# Stepwise changes to a nanobody designed against NrdR

The target is the transcriptional repressor NrdR from Heyndrickxia coagulans.

Target sequence: MEETPLIVVKKDGNREEFNREKILRGLIKACEKRPVSLDQLEKISMEIEKEIRRQGYTEVSSTLIGEMVMDRLSKVDEVAYVRFASVYRQFKDLNVFLDELKELLNKNA

Starting nanobody (VHH), numbered sequentially along the chain: QVQLVESGGGLVQAEGSLRLSCLVSGDIQGLPRAGWYRQAPGKQREFVARIGYSGDTNYADSVRGRFTISKDNSKKTLYLQMGSLQPEDTAVYYCRLEYGEGYWGQGTQVTVSS

Co-folded model of the target and the binder:
């Protein structure tokens, strides 16, 4: 039986095997005390893996995975999105971070 | 490395239309979350529009209904269709790719005359 390996390429160039549970743990942490169910988070992690594999990637950047997580979180819970983005992107430009917050405020219009 | 090149700016009369393009090149998988920002003389840069990885869009109130953001994943190109342009839309328009720390283009000037 053959299983196609999926490799994550980190920002420093290091490689590790794709681990959906790592994505799920990050989602759980970002959604702590938020009205988001564990079932929702498990579905998000599974959908991200499915999308990566459907695209045919054998190697995927950790940066792309992070963007896919943030895209899903932005539709689920704005506070969880901000928590995840603040840790994941290491914002060096505060104006970029402020723009993200302005977008969240505009969603209520 | 990733590079962003804007095009399509220029001079247009009020009520006119322009289409901006942003070509993304370099070592990138797909088109992550991306958007357009603008900066008028003497003002702070402001958000204009954003399109998510899966294609959902968001707009600043000042442009909602007049501007349309879109993308072509196969061409790695982001677009901004600007309609019903007014003099207050005059600015340098920047595309931004939210990949890693983020990438900015060098900007394209849009000037709307009355």
């Amino acid at each position: 039986m053959e299983e196609t390996p999926l490799i994550v390429v980190k920002k420093d160039g290091n490689r590790e095997e794709f681990n959906r549970e790592k994505i799920l743990r990050g989602l759980i942490k970002a959604c702590e005390k938020r009205p988001v169910s564990l079932d929702q988070l498990e579905k998000i992690s599974m959908e991200i893996e499915k999308e990566i594999r459907r695209q045919g990637y054998t190697e995927v950047s950790s940066t792309l995975i992070g963007e896919m997580v943030m895209d899903r979180l932005s539709k689920v819970d704005e506070v969880a999105y901000v928590r995840f983005a603040s840790v994941y992107r290491q914002f060096k430009d505060l104006n970029v971070f402020l723009d993200e917050l302005k977008e969240l405020l505009n969603k209520n219009a | 490395q990733v590079q962003l090149v804007e095009s399509g700016g220029g001079l247009v009369q009020a009520e006119g239309s322009l289409r901006l393009s942003c070509l993304v090149s370099g070592d990138i998988q797909g088109l992550p979350r991306a958007g357009w920002y603008r900066q008028a003389p003497g003002k702070q840069r402001e958000f204009v529009a954003r399109i998510g990885y899966s294609g959902d869009t968001n707009y600043a109130d000042s442009v909602r209904g007049r501007f349309t953001i879109s993308k072509d994943n196969s061409k790695k190109t982001l677009y901004l269709q600007m309609g019903s342009l007014q003099p207050e839309d005059t600015a340098v328009y920047y595309c931004r790719l939210e990949y890693g720390e983020g990438y900015w283009g060098q900007g394209t000037q849009v000037t709307v005359s009355s």

All structures and binding effects here are model predictions, and experiments might show something different.

Step 1. Ser54Lys places a long, positively charged side chain in the binder's CDR2 loop. The starting sequence, which is the first working design, has no reliable modelled position on the target, so the contacts of Ser54 are unknown. The variant ranks lower and is dropped. Its own placement is also uncertain, leaving the decline unexplained.

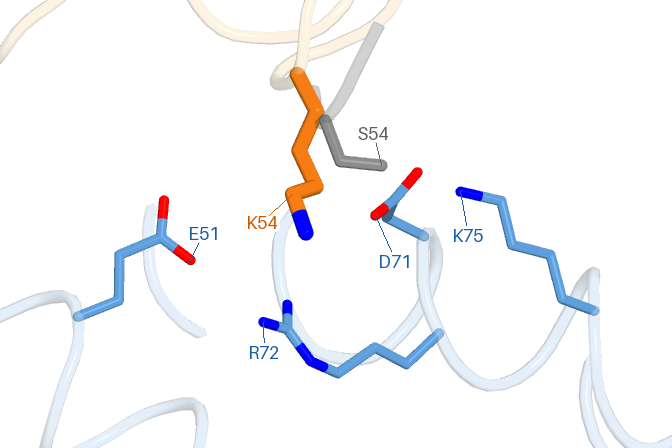
Ser54Lys, with the old side chain in gray, the new one in orange, and target Glu51, Asp71, Arg72 and Lys75 in blue. Throughout, dashed lines are the polar contacts of just the one model drawn; the description keeps to bonds found in a majority of the models.

Step 2. Arg50Asn replaces a CDR2 arginine, whose partners are undefined, with a shorter, neutral amide. Predicted binding is about the same, and the change is not kept. Removing this charge does not settle the binder on the target.

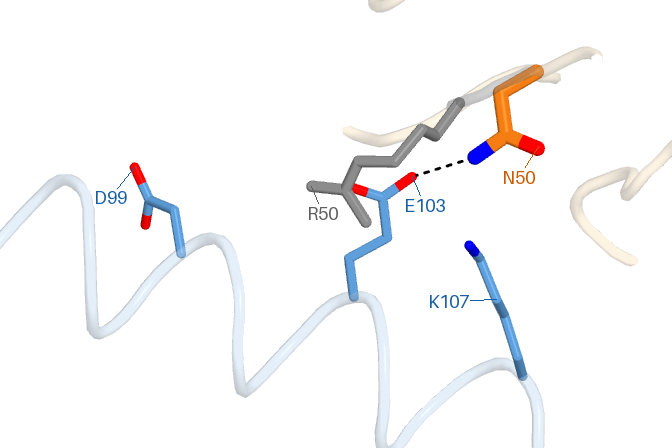
Arg50Asn, shown with target Asp99, Glu103 and Lys107.

Step 3. Arg33Ser trades a CDR1 arginine, also without assignable contacts, for a small hydroxyl side chain. The ranking hardly moves, and Arg33 stays. Since neither design docks reliably, the comparison says little about this residue's role in a formed interface.

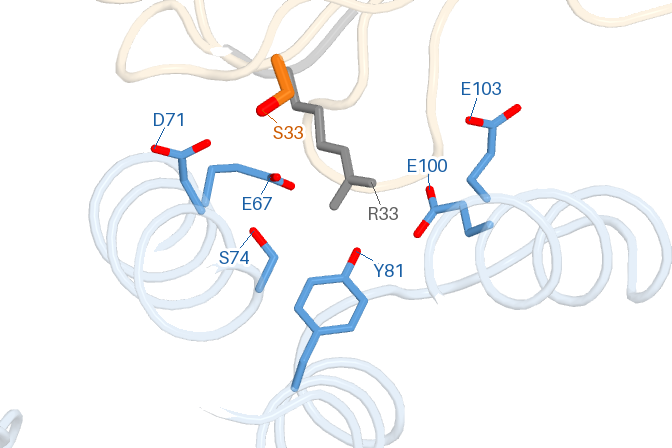
Arg33Ser, shown with target Tyr81, Glu100 and Glu103.

Step 4. Gly52Arg + Tyr53Asp puts opposite charges at adjacent CDR2 positions with no established partners. The pair is computed to be unfavorable and is discarded. No dependable complex emerges, and the loss of glycine's flexibility cannot be separated from the loss of the aromatic ring.

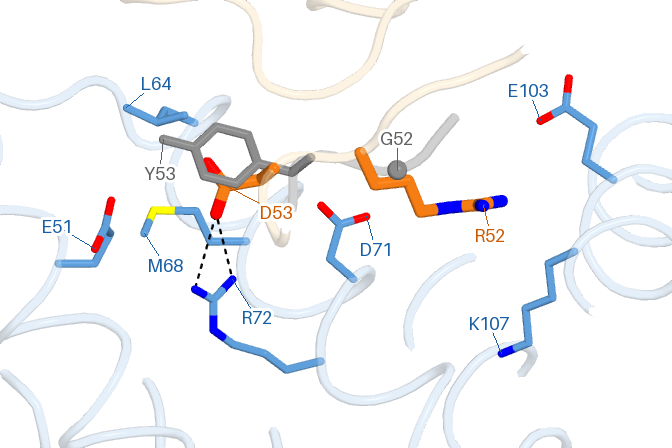
Gly52Arg + Tyr53Asp, shown with target Glu51, Met68, Asp71 and Arg72.

Step 5. Gly30Ala adds a methyl group to a CDR1 glycine whose surroundings are uncertain. It is expected neither to help nor to hurt, and is not adopted. The binding arrangement remains unresolved.

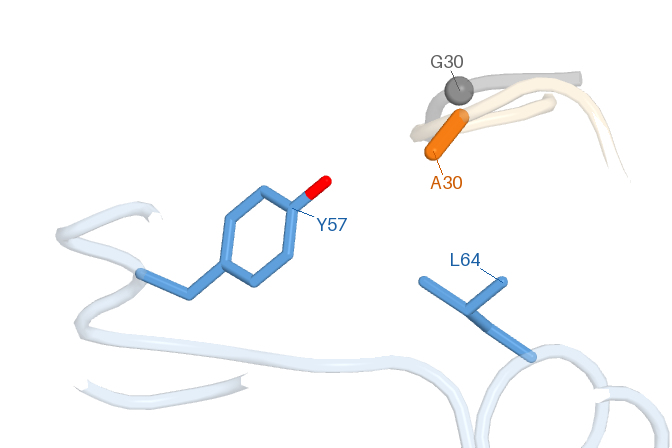
Gly30Ala, shown with target Tyr57 and Leu64.

Step 6. Arg50Trp substitutes a large aromatic ring for the CDR2 arginine, which still has no defined contacts. The variant ranks about level with the working design and is set aside. Like asparagine, tryptophan here yields no trustworthy placement.

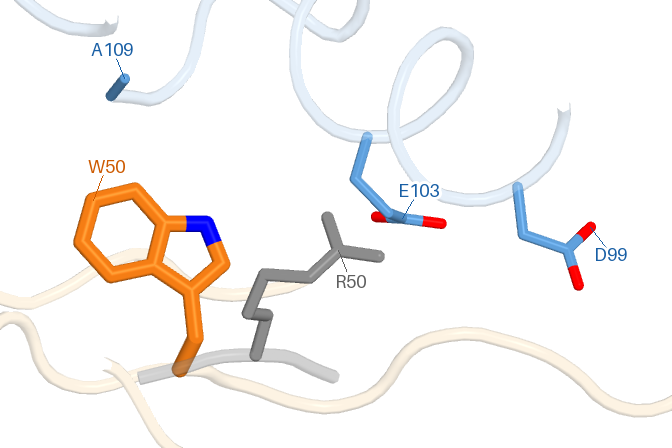
Arg50Trp, shown with target Asp99, Glu103 and Ala109.

Step 7. Glu98Met exchanges an acidic CDR3 residue of unknown contacts for a flexible, nonpolar one. The result is a better predicted binder and becomes the working design. A credible complex now appears, with binder Met98 resting against target Glu103. A glutamate in that place would probably be repelled by Glu103, so the gain may owe as much to removing a charge as to adding packing.

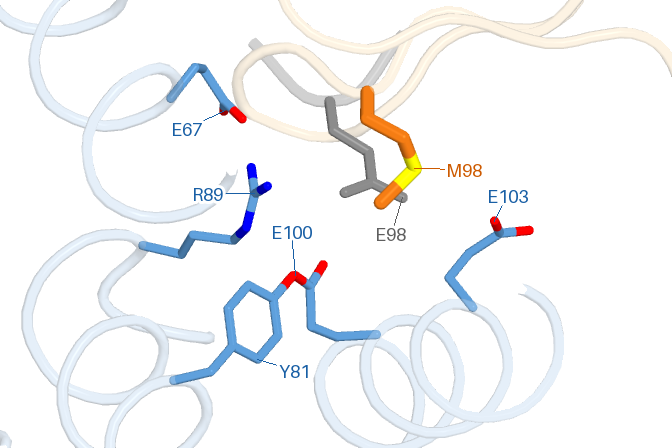
Glu98Met, shown with target Glu67, Arg89, Glu100 and Glu103.

Step 8. Arg96Gly removes a CDR3 side chain that forms a salt bridge with target Glu103. The variant is predicted to bind more weakly, so Arg96 is retained. With glycine, the binder no longer has a well-defined position. Loss of the charge pair is a likely cause, and a looser backbone at the base of the loop may contribute.

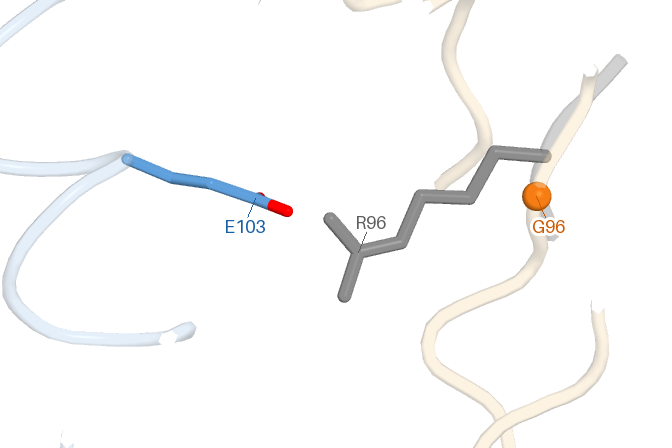
Arg96Gly, shown with target Glu103.

Step 9. Asn58Trp + Tyr99His alters two binder loops. Asn58 in CDR2 hydrogen-bonds to the backbone of target Lys107, while Tyr99 in CDR3 hydrogen-bonds to target Ser61 and lies against Thr63 and Leu64. Together the changes are expected to hurt, and neither is kept. The docking becomes uncertain. Tryptophan may be too bulky to reproduce the amide's bond, and histidine too short to match tyrosine's reach, but either change could be responsible.

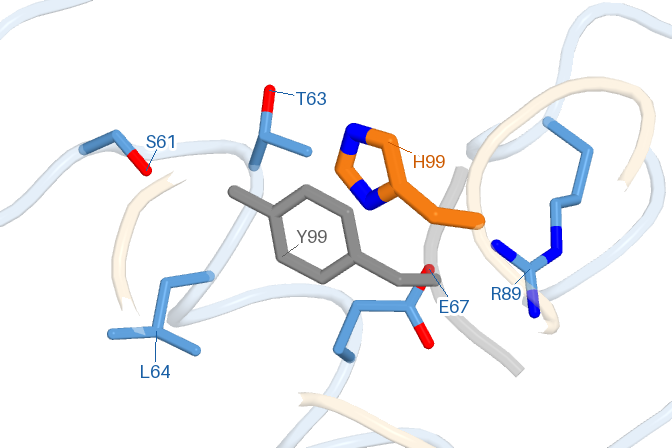
Tyr99His, shown with target Ser61, Thr63 and Leu64.

Step 10. Gly52Arg + Tyr53Glu introduces two charges in CDR2. Binder Gly52 only grazes target Asp71, whereas Tyr53 packs against target Glu51, Met68 and Asp71 and hydrogen-bonds to Asp71 through its backbone. The pair is computed to be roughly neutral and is not adopted. Arg52 lies against Asp71, and Glu53 keeps the backbone bond and Met68 contact while forming a salt bridge with target Arg72. However, Glu53 sits near the like charges of Glu51 and Asp71, and binder Gly100 loses its backbone hydrogen bond to target Glu67. Gains and losses plausibly cancel.

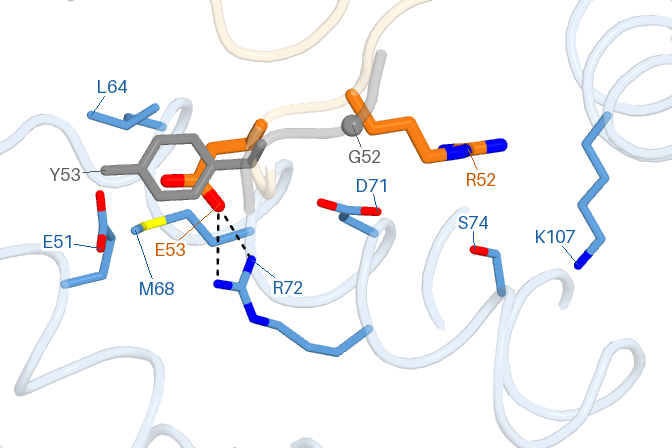
Gly52Arg + Tyr53Glu, shown with target Glu51, Met68, Asp71 and Arg72.

Step 11. Pro32Ser replaces a rigid CDR1 proline that rests against target Glu67. The variant ranks higher and becomes the working design. Ser32 keeps that contact. Elsewhere, binder Gln29 gains a backbone hydrogen bond to target Tyr57, and binder Tyr53 stops packing against target Glu51. Releasing the proline's backbone constraint may let CDR1 fit the surface better, with the benefit appearing a few residues away.

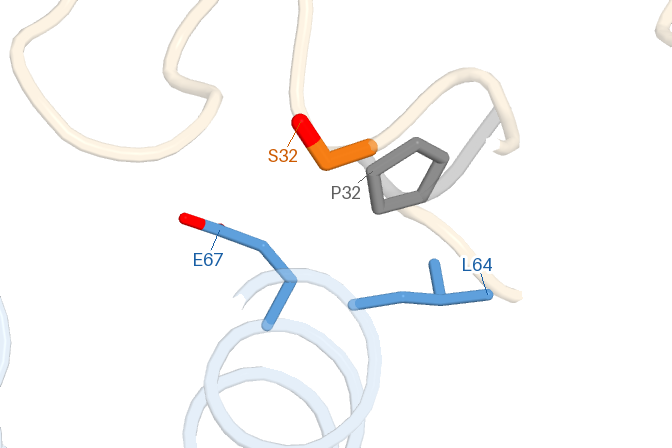
Pro32Ser, shown with target Leu64 and Glu67.

Step 12. Gly52Phe + Asp56Tyr brings two aromatic rings into CDR2. Binder Gly52 lightly brushes target Asp71, and binder Asp56 forms a salt bridge with target Lys75 while lying near the like-charged Asp71. This is a far poorer predicted binder and is rejected. It cannot be placed reliably on the target. A rigid ring crowding Asp71 and the loss of the salt bridge are both plausible causes, which the paired change does not distinguish.

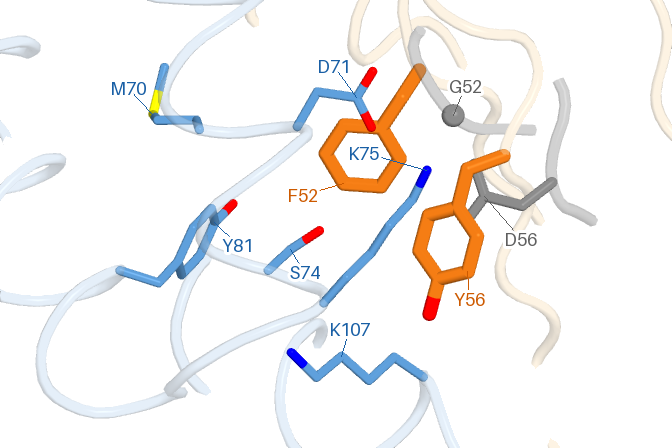
Gly52Phe + Asp56Tyr, shown with target Asp71, Ser74 and Lys75.

Step 13. Tyr99Arg puts a flexible cation in place of the CDR3 tyrosine that hydrogen-bonds to target Ser61 and covers Thr63 and Leu64. The change is computed to be unfavorable, and Tyr99 stays. The complex loses its definition, as it does in the variant containing His99. This uncharged patch probably suits tyrosine's combination of a flat packing surface and a terminal hydroxyl.

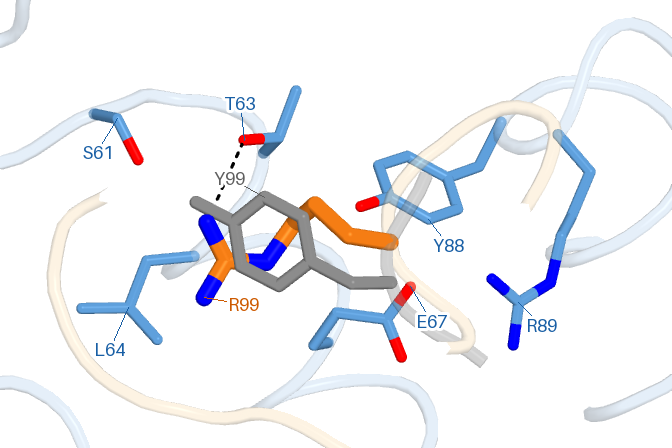
Tyr99Arg, shown with target Ser61, Thr63, Leu64 and Arg89.

Step 14. Arg33Asn shortens and neutralizes a CDR1 residue. In the working design, Arg33 forms salt bridges with target Glu100 and Glu103 and hydrogen-bonds to Tyr81, while lying close to the target's positive Arg89. The variant ranks lower and is dropped. Asn33 makes only glancing contact with target Glu67, Asp71 and Arg89. The lost bonds apparently outweigh any relief from repulsion. Arg33Ser may have been neutral in step 3 because there was no settled interface to disrupt.

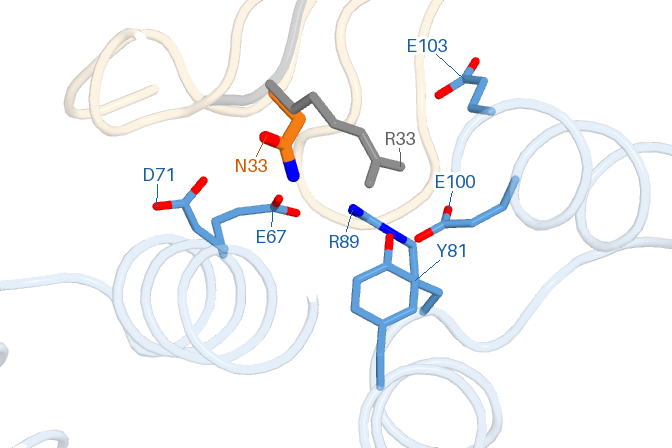
Arg33Asn, shown with target Tyr81, Arg89, Glu100 and Glu103.

Step 15. Ser32Asp adds a carboxylate at the CDR1 position that touches target Glu67. The variant is predicted to bind much more weakly and is discarded. No dependable binding arrangement remains. Repulsion between the new aspartate and Glu67 is a reasonable inference, since uncharged proline and serine are both accommodated.

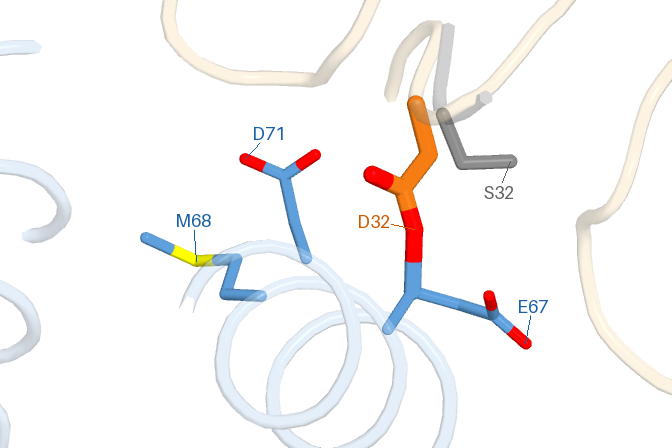
Ser32Asp, shown with target Glu67, Met68 and Asp71.

Step 16. Gly52Ser gives a small polar side chain to the CDR2 glycine that just reaches target Asp71. The design ranks far higher, and the change is carried forward. Ser52 hydrogen-bonds to Asp71, and binder Asp56 is no longer close to that like charge. Serine seems to offer a donor at a suitable distance from the carboxylate. The larger arginine and phenylalanine, tried only alongside other changes, show no such bond.

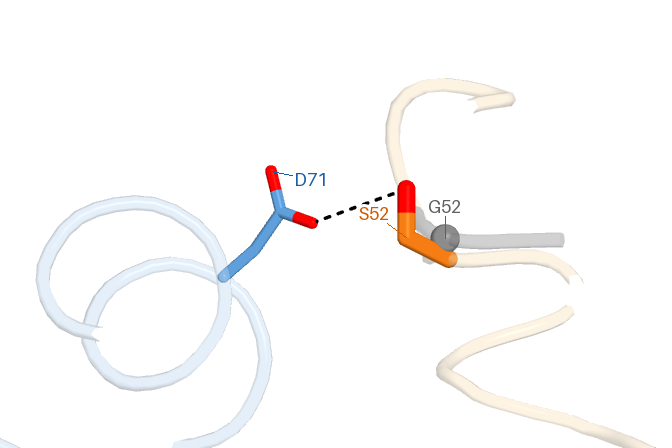
Gly52Ser, shown with target Asp71.

Step 17. Arg33Gln substitutes a neutral amide for the CDR1 arginine bonded to target Tyr81, Glu100 and Glu103. It is expected to hurt considerably, and Arg33 remains. Gln33 has only a faint contact with Glu100. Although longer than asparagine, glutamine recovers none of the bonds, suggesting that the formed interface depends on arginine's positive charge together with its reach.

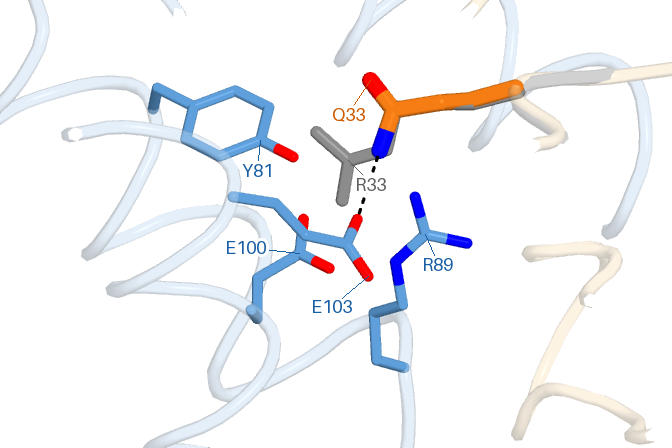
Arg33Gln, shown with target Tyr81, Arg89, Glu100 and Glu103.

Step 18. Ser32Phe installs an aromatic ring where the CDR1 serine meets target Glu67. The change is computed to be strongly unfavorable and is not kept. Phe32 finds no consistent partner, and three binder-to-target links disappear: Gln29 to Tyr57, Arg33 to Glu103, and Ser52 to Asp71. Bonds from binder Arg96 to target Glu103 and from binder Tyr99 to target Ser61 reappear but do not compensate. The ring probably does not fit and shifts the binder.

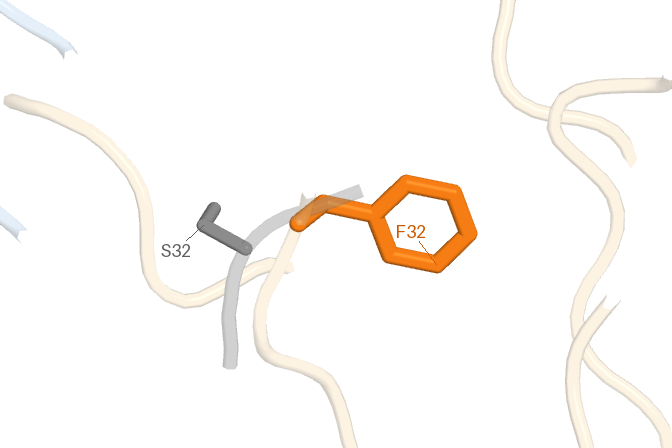
Ser32Phe, with the old binder superimposed on the new pose and no target residue near enough to draw.

Step 19. Gly30Ala + Gly102Ser replaces glycines in CDR1 and CDR3, neither of which touches the target consistently. The variant is predicted to bind more tightly and becomes the working design. Ala30 packs against target Leu64, while Ser102 has no lasting contact. The binder's framework Phe47 now meets target Ala109, and binder Arg96 regains its salt bridge with target Glu103, although binder Arg50 loses its packing there. The new methyl contact is a plausible contributor, perhaps useful only in a settled interface, given the neutral result in step 5. An indirect effect of Ser102 cannot be excluded.

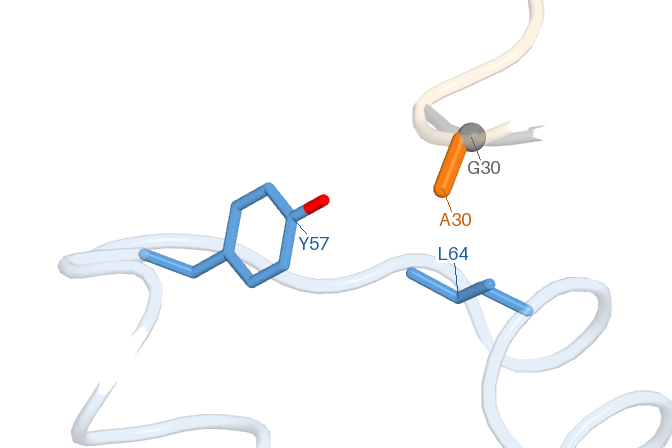
Gly30Ala, shown with target Tyr57 and Leu64.

The best design overall carries Gly30Ala + Pro32Ser + Gly52Ser + Glu98Met + Gly102Ser. It ranks far higher than the starting nanobody, and its interface is predicted with confidence.

Final sequence: QVQLVESGGGLVQAEGSLRLSCLVSGDIQALSRAGWYRQAPGKQREFVARISYSGDTNYADSVRGRFTISKDNSKKTLYLQMGSLQPEDTAVYYCRLMYGESYWGQGTQVTVSS

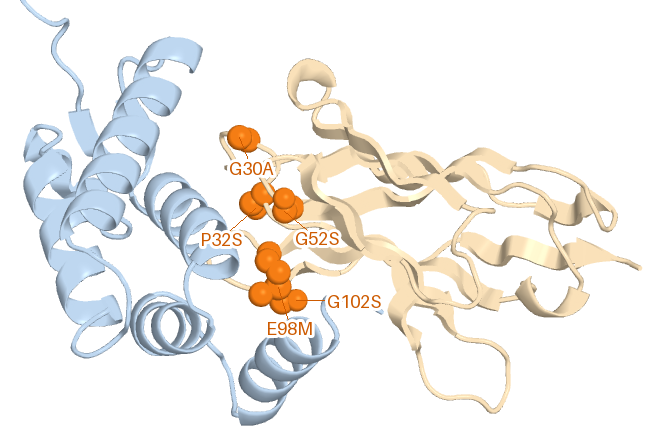
The whole final complex, with the target in pale blue, the binder in pale orange, and side chains that differ from the start as orange spheres.

The predictions favor a binder that meets NrdR's acidic helical surface with well-placed positive charges and hydrogen-bond donors. Binder Arg33 forms salt bridges with target Glu100 and Glu103, and binder Arg50, Arg96 and Tyr37 also converge on Glu103. Nearby, binder position 98 does better with methionine than glutamate, and in the final complex Met98 lies against target Arg89.

In CDR2, the predictions favor a small donor at position 52. Binder Ser52, Ser54 and the Tyr53 backbone all hydrogen-bond to target Asp71, while binder Asp56 pairs with target Lys75 and binder Asn58 bonds to the backbone of target Lys107. Target Leu64 is met by uncharged packing from binder Gln29, Ala30, Tyr53 and Tyr99, with the glutamine and both tyrosines adding hydrogen bonds around it. Binder position 32, against target Glu67, is best kept small and neutral.

The predictions argue against acidic side chains at binder positions 32 and 98, a bulky ring at 32, and giving up Arg33, Arg96 or Tyr99 once the interface has formed. Aromatic rings placed together at positions 52 and 56 are also strongly disfavored.